The starting design was an antibody Fv directed at a PPOX class F420-dependent oxidoreductase from Actinomycetes.

Target: MAALSASAHELIDGTNFATLATIQPDGQPQLSVVWVTREGDDVLISTLEGRRKHLNVARDPRVTLLIHPLGNAYSYLEIRGTATQSPEGGRELIDALSVKYTGEPYSADKPGDVRVVVRVTPERVVERN

Starting design: VH: EVQLLESGGDLIQPGGSLRLSCAASGVSISSYRWSWVRQAPGKGLEWVSIIYVSGSTFYADSVKGRFTISRDNSKNTLYLQMHSLRAEDTAVYYCARYRLEKGFDVWGKGTTVTVSS VL: DIVMTQSPSFLSASVGDRVTITCRASQGIGKLLAWYQQKPGKAPKLLIQAASTLRSGVPSRFSGSGSGTEFTLTISSLQPEDFATYYCQQRLSLPYTFGQGTKVEIK

Structure prediction before any mutation:
Amino acid sequence: MAALSASAHELIDGTNFATLATIQPDGQPQLSVVWVTREGDDVLISTLEGRRKHLNVARDPRVTLLIHPLGNAYSYLEIRGTATQSPEGGRELIDALSVKYTGEPYSADKPGDVRVVVRVTPERVVERN
Amino acid sequence: EVQLLESGGDLIQPGGSLRLSCAASGVSISSYRWSWVRQAPGKGLEWVSIIYVSGSTFYADSVKGRFTISRDNSKNTLYLQMHSLRAEDTAVYYCARYRLEKGFDVWGKGTTVTVSS
Amino acid sequence: DIVMTQSPSFLSASVGDRVTITCRASQGIGKLLAWYQQKPGKAPKLLIQAASTLRSGVPSRFSGSGSGTEFTLTISSLQPEDFATYYCQQRLSLPYTFGQGTKVEIK
Repeated sequence: MAALSASAHELIDGTNFATLATIQPDGQPQLSVVWVTREGDDVLISTLEGRRKHLNVARDPRVTLLIHPLGNAYSYLEIRGTATQSPEGGRELIDALSVKYTGEPYSADKPGDVRVVVRVTPERVVERN
Repeated sequence: EVQLLESGGDLIQPGGSLRLSCAASGVSISSYRWSWVRQAPGKGLEWVSIIYVSGSTFYADSVKGRFTISRDNSKNTLYLQMHSLRAEDTAVYYCARYRLEKGFDVWGKGTTVTVSS
Repeated sequence: DIVMTQSPSFLSASVGDRVTITCRASQGIGKLLAWYQQKPGKAPKLLIQAASTLRSGVPSRFSGSGSGTEFTLTISSLQPEDFATYYCQQRLSLPYTFGQGTKVEIK
């Protein structure tokens, strides 16, 4: 378990987008752009049950996150860690993320969609400033 | 071990102002969601306000426009600034940590606000 | 606002009794419900999260069940230290509303 620095907290707490890498069945990285927030040093990401990242994490919980300031790709944070997934709090999380990034609760989900909390515990942290 | 200690409760007249503090130890205040929850004498619990890690704030309708939740990360302290106090604001005020998937998992001891002429 | 209604508001029971407290939400909240215990003069204490998951250190005589709009807290064998007021709370949406409380007295 690796601690996050104050500058890492600032990157995650701001409205920067993160890139999430998950592991495909054949070992190829699968990337997606995600909203992030945190609880302590755990990084929280929302997904839907059944999406590729959800299925990949269910099979192999190793993930990597890359975050950099909007408009500055030369300063970045890489977090390698393991993820847990739970539907508990999934609606609350996606609404909180939506308010953070857009100012409004999230409205695009359809009936039957199940929101899943992806909780990433950092194990290795690399910062480039 | 996470500990929360509220202070700043007092006897005050209607229309007055008061600032409550919640000092945190064993945890960084900036890393979690924090809430004020109050309890009027002989009554149940009422959620008052919450601040998210992002800095976003939300309020119960009964206090909106009169109360402001804030934090000072350098002092590791949560605040509730109260203005235009009314008799119905009389309560014990708790600060509490909110955890996704859990709820209010850590509470302070409370501080008493009495609004009376 | 989601209204949380507890039943009964007050109950008196003997040590060893099975005690059941119910909580009803004015709309479906899934399993996004917590139970708290509050002893006189003390802050509330989280007992149960997600309707049925006991917090670490909570005695196994406590249990929770339900989903949607109806939930129960059960104490299988009431002990003297269980004299308290119990609150349910929904966590689906702000404002996070509490039930009015159930005061449990031991005869």

Every structure and outcome here is a prediction drawn from a modelled interface, and none was measured. Numbering runs sequentially along each chain; antibody residues are marked VH or VL, and all others are the target's.

The Fv straddled a strand and a helix. CDR-H1 lay along Arg38, Glu39 and Gly40, while CDR-H2 reached Ala96 and Lys100 on the helix. From CDR-H3, VH Leu100 packed against Gly89, Glu92, Leu93 and Val117. VH Arg33, VH Tyr98, VL Arg91 and VL Tyr96 converged on Glu92.

## Step 1: CDR-H3

With VH Tyr98Arg and VH Lys102Ile, the modelled interface improved. VH Tyr98 had packed on and hydrogen-bonded to Glu92; arginine formed a salt bridge instead, a natural fit for this acidic patch. VH Ile102 only grazed Glu88, where lysine had made no steady contact. Meanwhile VH Arg33 switched from Glu92 to Glu39, and VH Tyr52 engaged Glu92. Both changes entered the parent sequence.

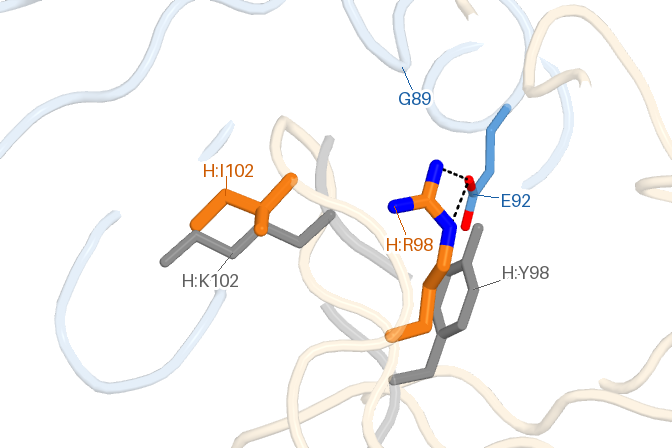
VH Tyr98Arg and VH Lys102Ile near Gly89 and Glu92, with old side chains gray, new ones orange and target residues blue. Dashes in these pictures mark polar contacts in a single prediction; the text goes by what most predictions agree on, which may be fewer bonds.

## Step 2: CDR-H2 and CDR-H3

VH Val53Trp with VH Leu100Ser made the modelled interface deteriorate sharply, leaving no reliable pose. Serine probably could not replace leucine's packing against Leu93 and Val117, and tryptophan may have crowded Arg38, where valine had rested.

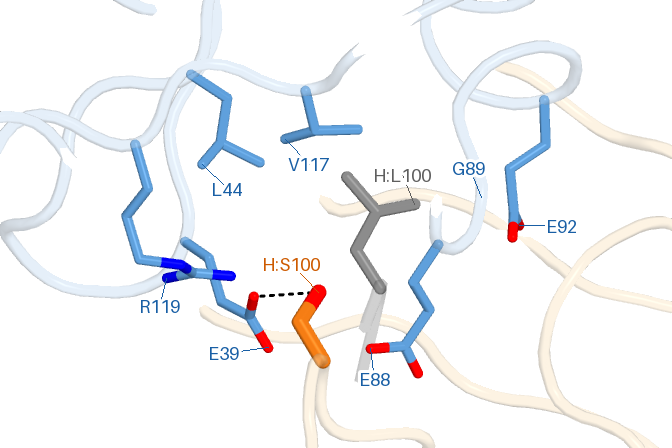
VH Leu100Ser among Glu39, Leu44, Glu92 and Val117.

## Step 3: CDR-H1 and CDR-L3

After VH Tyr32Ile and VL Ser93Trp, the modelled interface deteriorated badly, and the Fv could not be placed with confidence. The tyrosine had lain against Glu39 and Gly40, a surface that may suit a flat ring better than a branched side chain. The serine had only brushed the target's Arg91, so its contacts explained little.

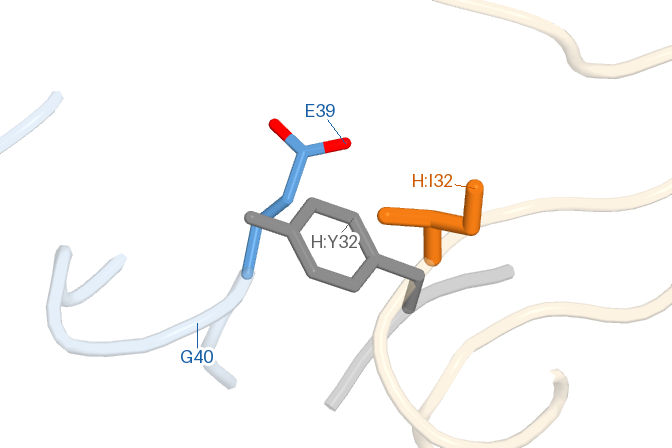
VH Tyr32Ile beside Glu39 and Gly40.

## Step 4: CDR-H1 and CDR-H3

Pairing VH Ser31Trp with VH Arg99Lys brought a large deterioration of the modelled interface and an uncertain pose. VH Ser31 had hydrogen-bonded to Arg38 and, backbone to backbone, to Gly40, a close approach that tryptophan might obstruct. Lysine kept the charge with which VH Arg99 had bridged to Glu39, though perhaps not the geometry.

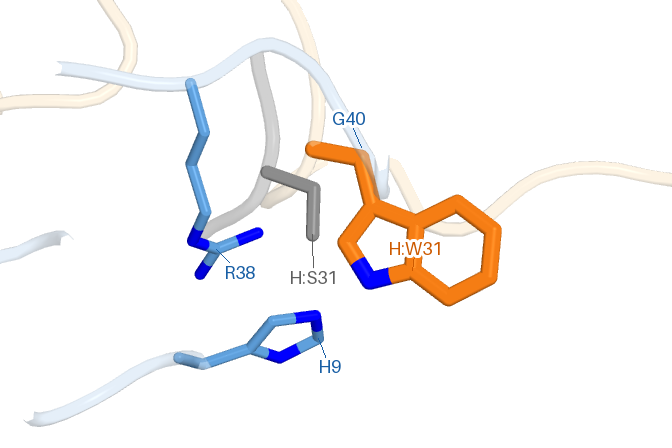
VH Ser31Trp near His9, Arg38 and Gly40.

## Step 5: CDR-H1, CDR-L2 and CDR-L3

VH Ser31Pro, VL Ala50Ile and VL Tyr96Asn came together, and the modelled interface deteriorated severely. No dependable pose emerged. Proline lacks serine's hydroxyl and backbone NH, so it could have disturbed the bonds to Arg38 and Gly40. Asparagine may have fallen short of Glu92, which VL Tyr96 had bonded to, while isoleucine added bulk where alanine had skimmed Glu88.

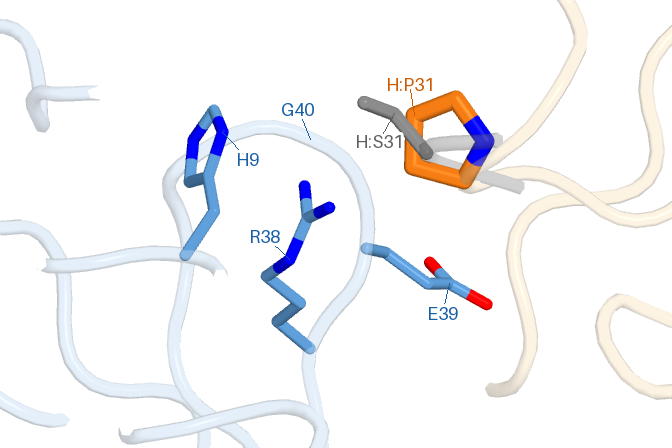
VH Ser31Pro beside Arg38, Glu39 and Gly40.

## Step 6: CDR-H2

The modelled interface improved with VH Tyr52Asp and VH Val53Asn. Valine had simply packed on Arg38, whereas asparagine hydrogen-bonded to Thr37 and the Arg38 backbone, its amide suiting the polar strand. Aspartate gave up tyrosine's hold on Glu92 and scarcely reached Ala96. The asparagine was thus the likelier source of the gain, though it was not tested alone. Both were carried forward.

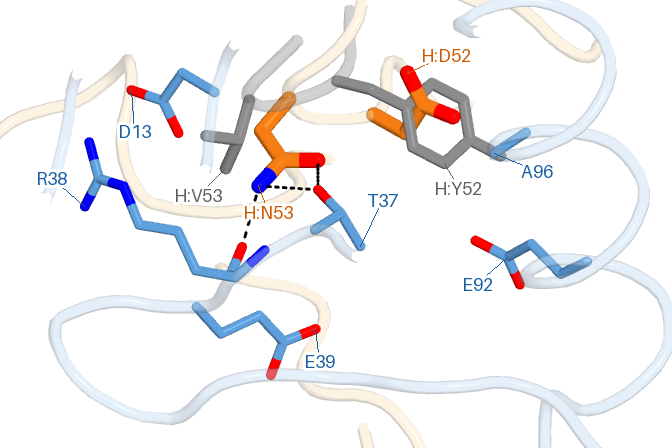
VH Val53Asn and VH Tyr52Asp near Thr37, Arg38, Glu92 and Ala96.

## Step 7: all three VH loops

Under VH Arg33Tyr, VH Ser54Phe and VH Leu100Met, the modelled interface deteriorated steeply, with no trustworthy pose. Tyrosine removed the charge that had paired with Glu39, phenylalanine added bulk where serine had met Lys100, and flexible methionine may have filled leucine's site less firmly. Their effects could not be separated.

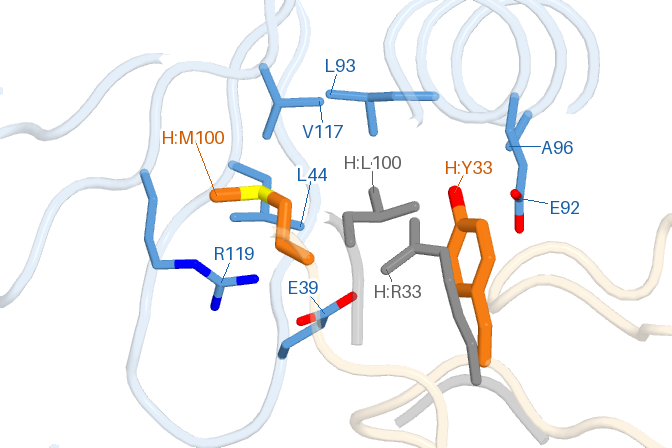
VH Leu100Met and VH Arg33Tyr laid onto the parent's pose, near Glu39, Leu44, Leu93 and Val117.

## Step 8: CDR-H1 and CDR-H2

VH Arg33Val plus VH Ile50Val also caused a major deterioration of the modelled interface, leaving the pose unresolved. Valine could not reproduce arginine's salt bridge to Glu39, and VH Ile50 had made only glancing contact with Glu92. Shortening both may have left a gap, but that was not established.

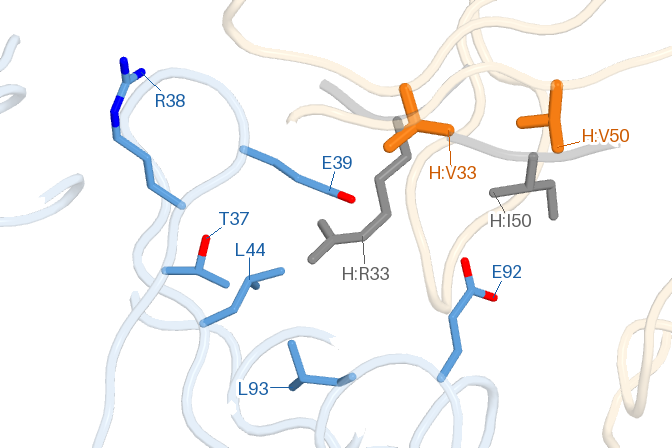
VH Arg33Val and VH Ile50Val facing Glu39, Leu44 and Glu92.

## Step 9: all three VH loops

With VH Arg33Phe, VH Asp52Tyr and VH Leu100Phe, the modelled interface improved greatly. VH Phe33 traded the salt bridge for packing on Glu39 and Leu44. VH Phe100 kept leucine's packing and its backbone bonds to Glu39 and Arg119, and also packed on Glu39 and Leu44. The rings seemed to cover a hydrophobic patch among the acids.

The restored VH Tyr52 regained Glu92 and Ala96. Nearby, VH Ser56 bonded to the Lys100 backbone and VH Phe58 packed on Val99, although VH Glu101 lost its salt bridge to Arg119. All three changes joined the parent sequence.

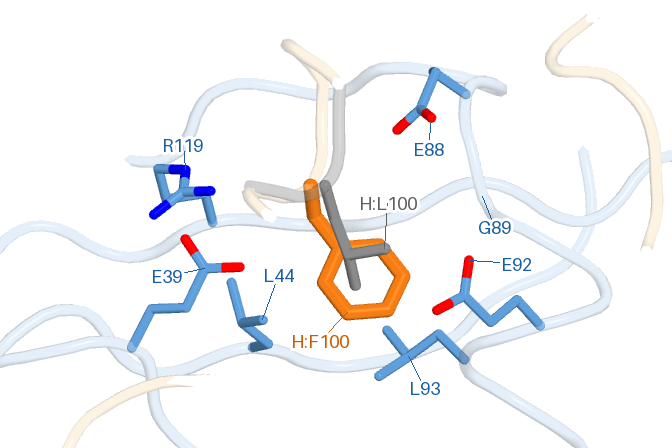
VH Leu100Phe among Glu39, Leu44, Glu92 and Leu93.

## Step 10: CDR-H1

Introducing VH Ser31Gln and VH Phe33Lys made the modelled interface deteriorate substantially. Glutamine kept the backbone bond to Gly40 but lost the bond to Arg38. Lysine bridged to Glu39 while abandoning Leu44, and VH Asn53 let go of Thr37. The new salt bridge apparently could not offset these losses.

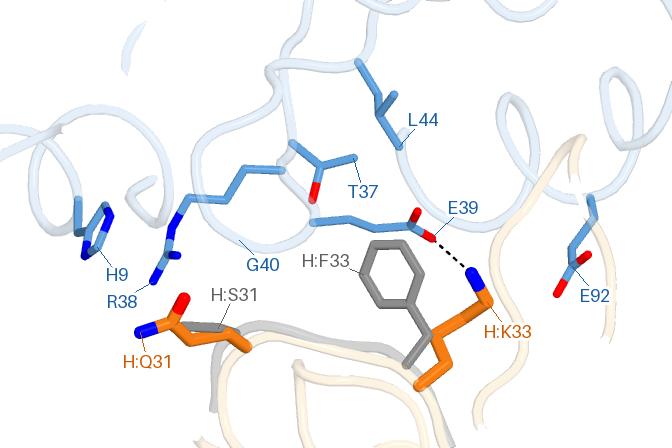
VH Ser31Gln and VH Phe33Lys near Arg38, Glu39, Gly40 and Leu44.

## Step 11: all three VH loops

The modelled interface deteriorated heavily with VH Ser30Met, VH Phe58Trp and VH Phe100Tyr. Methionine lost serine's faint contact with Arg38, and tryptophan did not retain phenylalanine's packing on Asp95, Ala96 and Val99. VH Tyr100 still touched Leu44, Glu92 and Leu93 but lost Gly89, Val117 and the backbone bond to Arg119, suggesting that its hydroxyl fitted poorly.

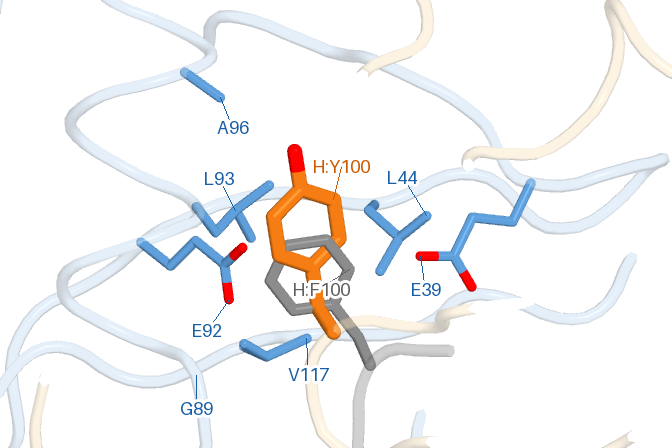
VH Phe100Tyr among Leu44, Gly89, Leu93 and Val117.

## Step 12: CDR-H2, CDR-H3 and CDR-L3

VH Ser56Arg, VH Glu101Phe and VL Arg91Tyr produced a large deterioration in the modelled interface and no convincing pose. The small serine had bonded to the backbone of Ala96 and Lys100, where arginine might not fit. Phenylalanine replaced a glutamate lying against polar Ser86, and tyrosine removed the charge that now paired VL Arg91 with Glu88.

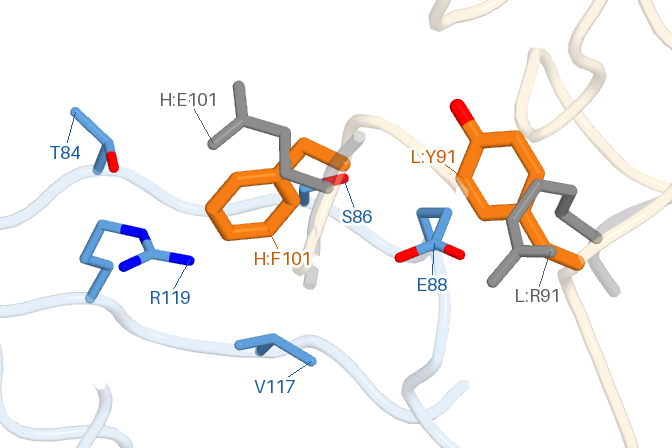
VH Glu101Phe and VL Arg91Tyr laid onto the parent's pose, near Ser86, Glu88 and Arg119.

## Step 13: CDR-H2

When VH Tyr52Arg accompanied VH Ser56Arg, the modelled interface deteriorated drastically, and the pose was indeterminate. Tyrosine had engaged Glu92 and Ala96, and serine the helix backbone. Despite the nearby acids, long cationic side chains may have been too bulky here, or repelled by Lys100.

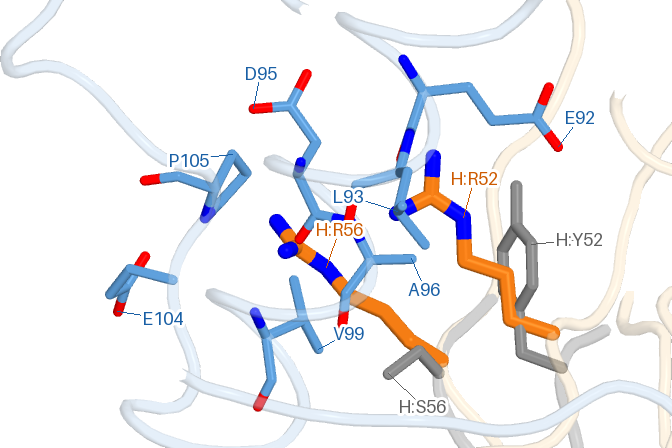
VH Ser56Arg and VH Tyr52Arg laid onto the parent's pose, near Glu92, Asp95, Ala96 and Val99.

## Step 14: CDR-H1 and CDR-L3

VH Phe33Ser and VL Tyr96Ile left the modelled interface essentially unchanged, and the parent sequence was retained. Neither new residue made steady contact, so the packing on Glu39 and Leu44 and the bond to Glu92 from these positions disappeared. VH Arg99 gained packing on Glu39 and VH Phe100 on Ala96, but the contacts did not fully explain the tolerance. Neither replaced ring appeared indispensable in this background.

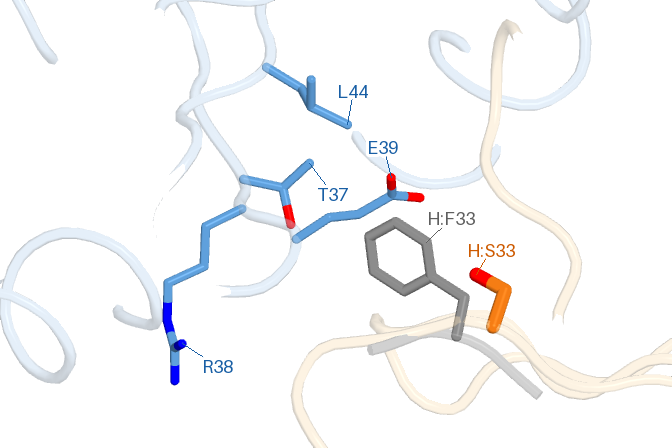
VH Phe33Ser facing Glu39 and Leu44.

## What this target wants

The best design came from step 9, with a modelled interface that was confident and greatly improved over the start. It carried VH Arg33Phe, VH Val53Asn, VH Tyr98Arg, VH Leu100Phe and VH Lys102Ile.

Final design: VH: EVQLLESGGDLIQPGGSLRLSCAASGVSISSYFWSWVRQAPGKGLEWVSIIYNSGSTFYADSVKGRFTISRDNSKNTLYLQMHSLRAEDTAVYYCARRRFEIGFDVWGKGTTVTVSS VL: DIVMTQSPSFLSASVGDRVTITCRASQGIGKLLAWYQQKPGKAPKLLIQAASTLRSGVPSRFSGSGSGTEFTLTISSLQPEDFATYYCQQRLSLPYTFGQGTKVEIK

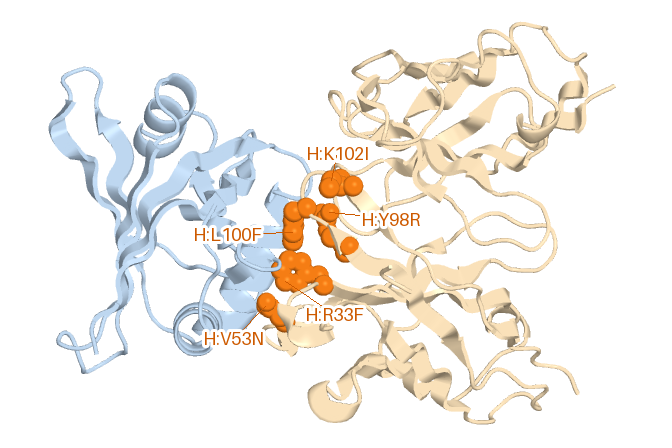
The final complex, with the target pale blue, the Fv pale orange and side chains that differ from the start as orange spheres.

The predictions favored a large nonpolar side chain, phenylalanine, at VH 100 against Leu44, Leu93 and Val117. Around it they favored arginines at VH 98, VH 99 and VL 91 to meet Glu92, Glu39 and Glu88. Along the strand they favored serine at VH 31, tyrosine at VH 32 and asparagine at VH 53. Along the helix they favored serine at VH 56 and phenylalanine at VH 58, with tyrosine at VH 52 useful but seemingly replaceable. The rings at VH 33 and VL 96 made contacts but could be given up together.

The models argued against replacing VH Ser31, putting arginine at VH 56, or putting serine, methionine or tyrosine at VH 100. Because changes always came in groups, these preferences remain inferences about individual positions.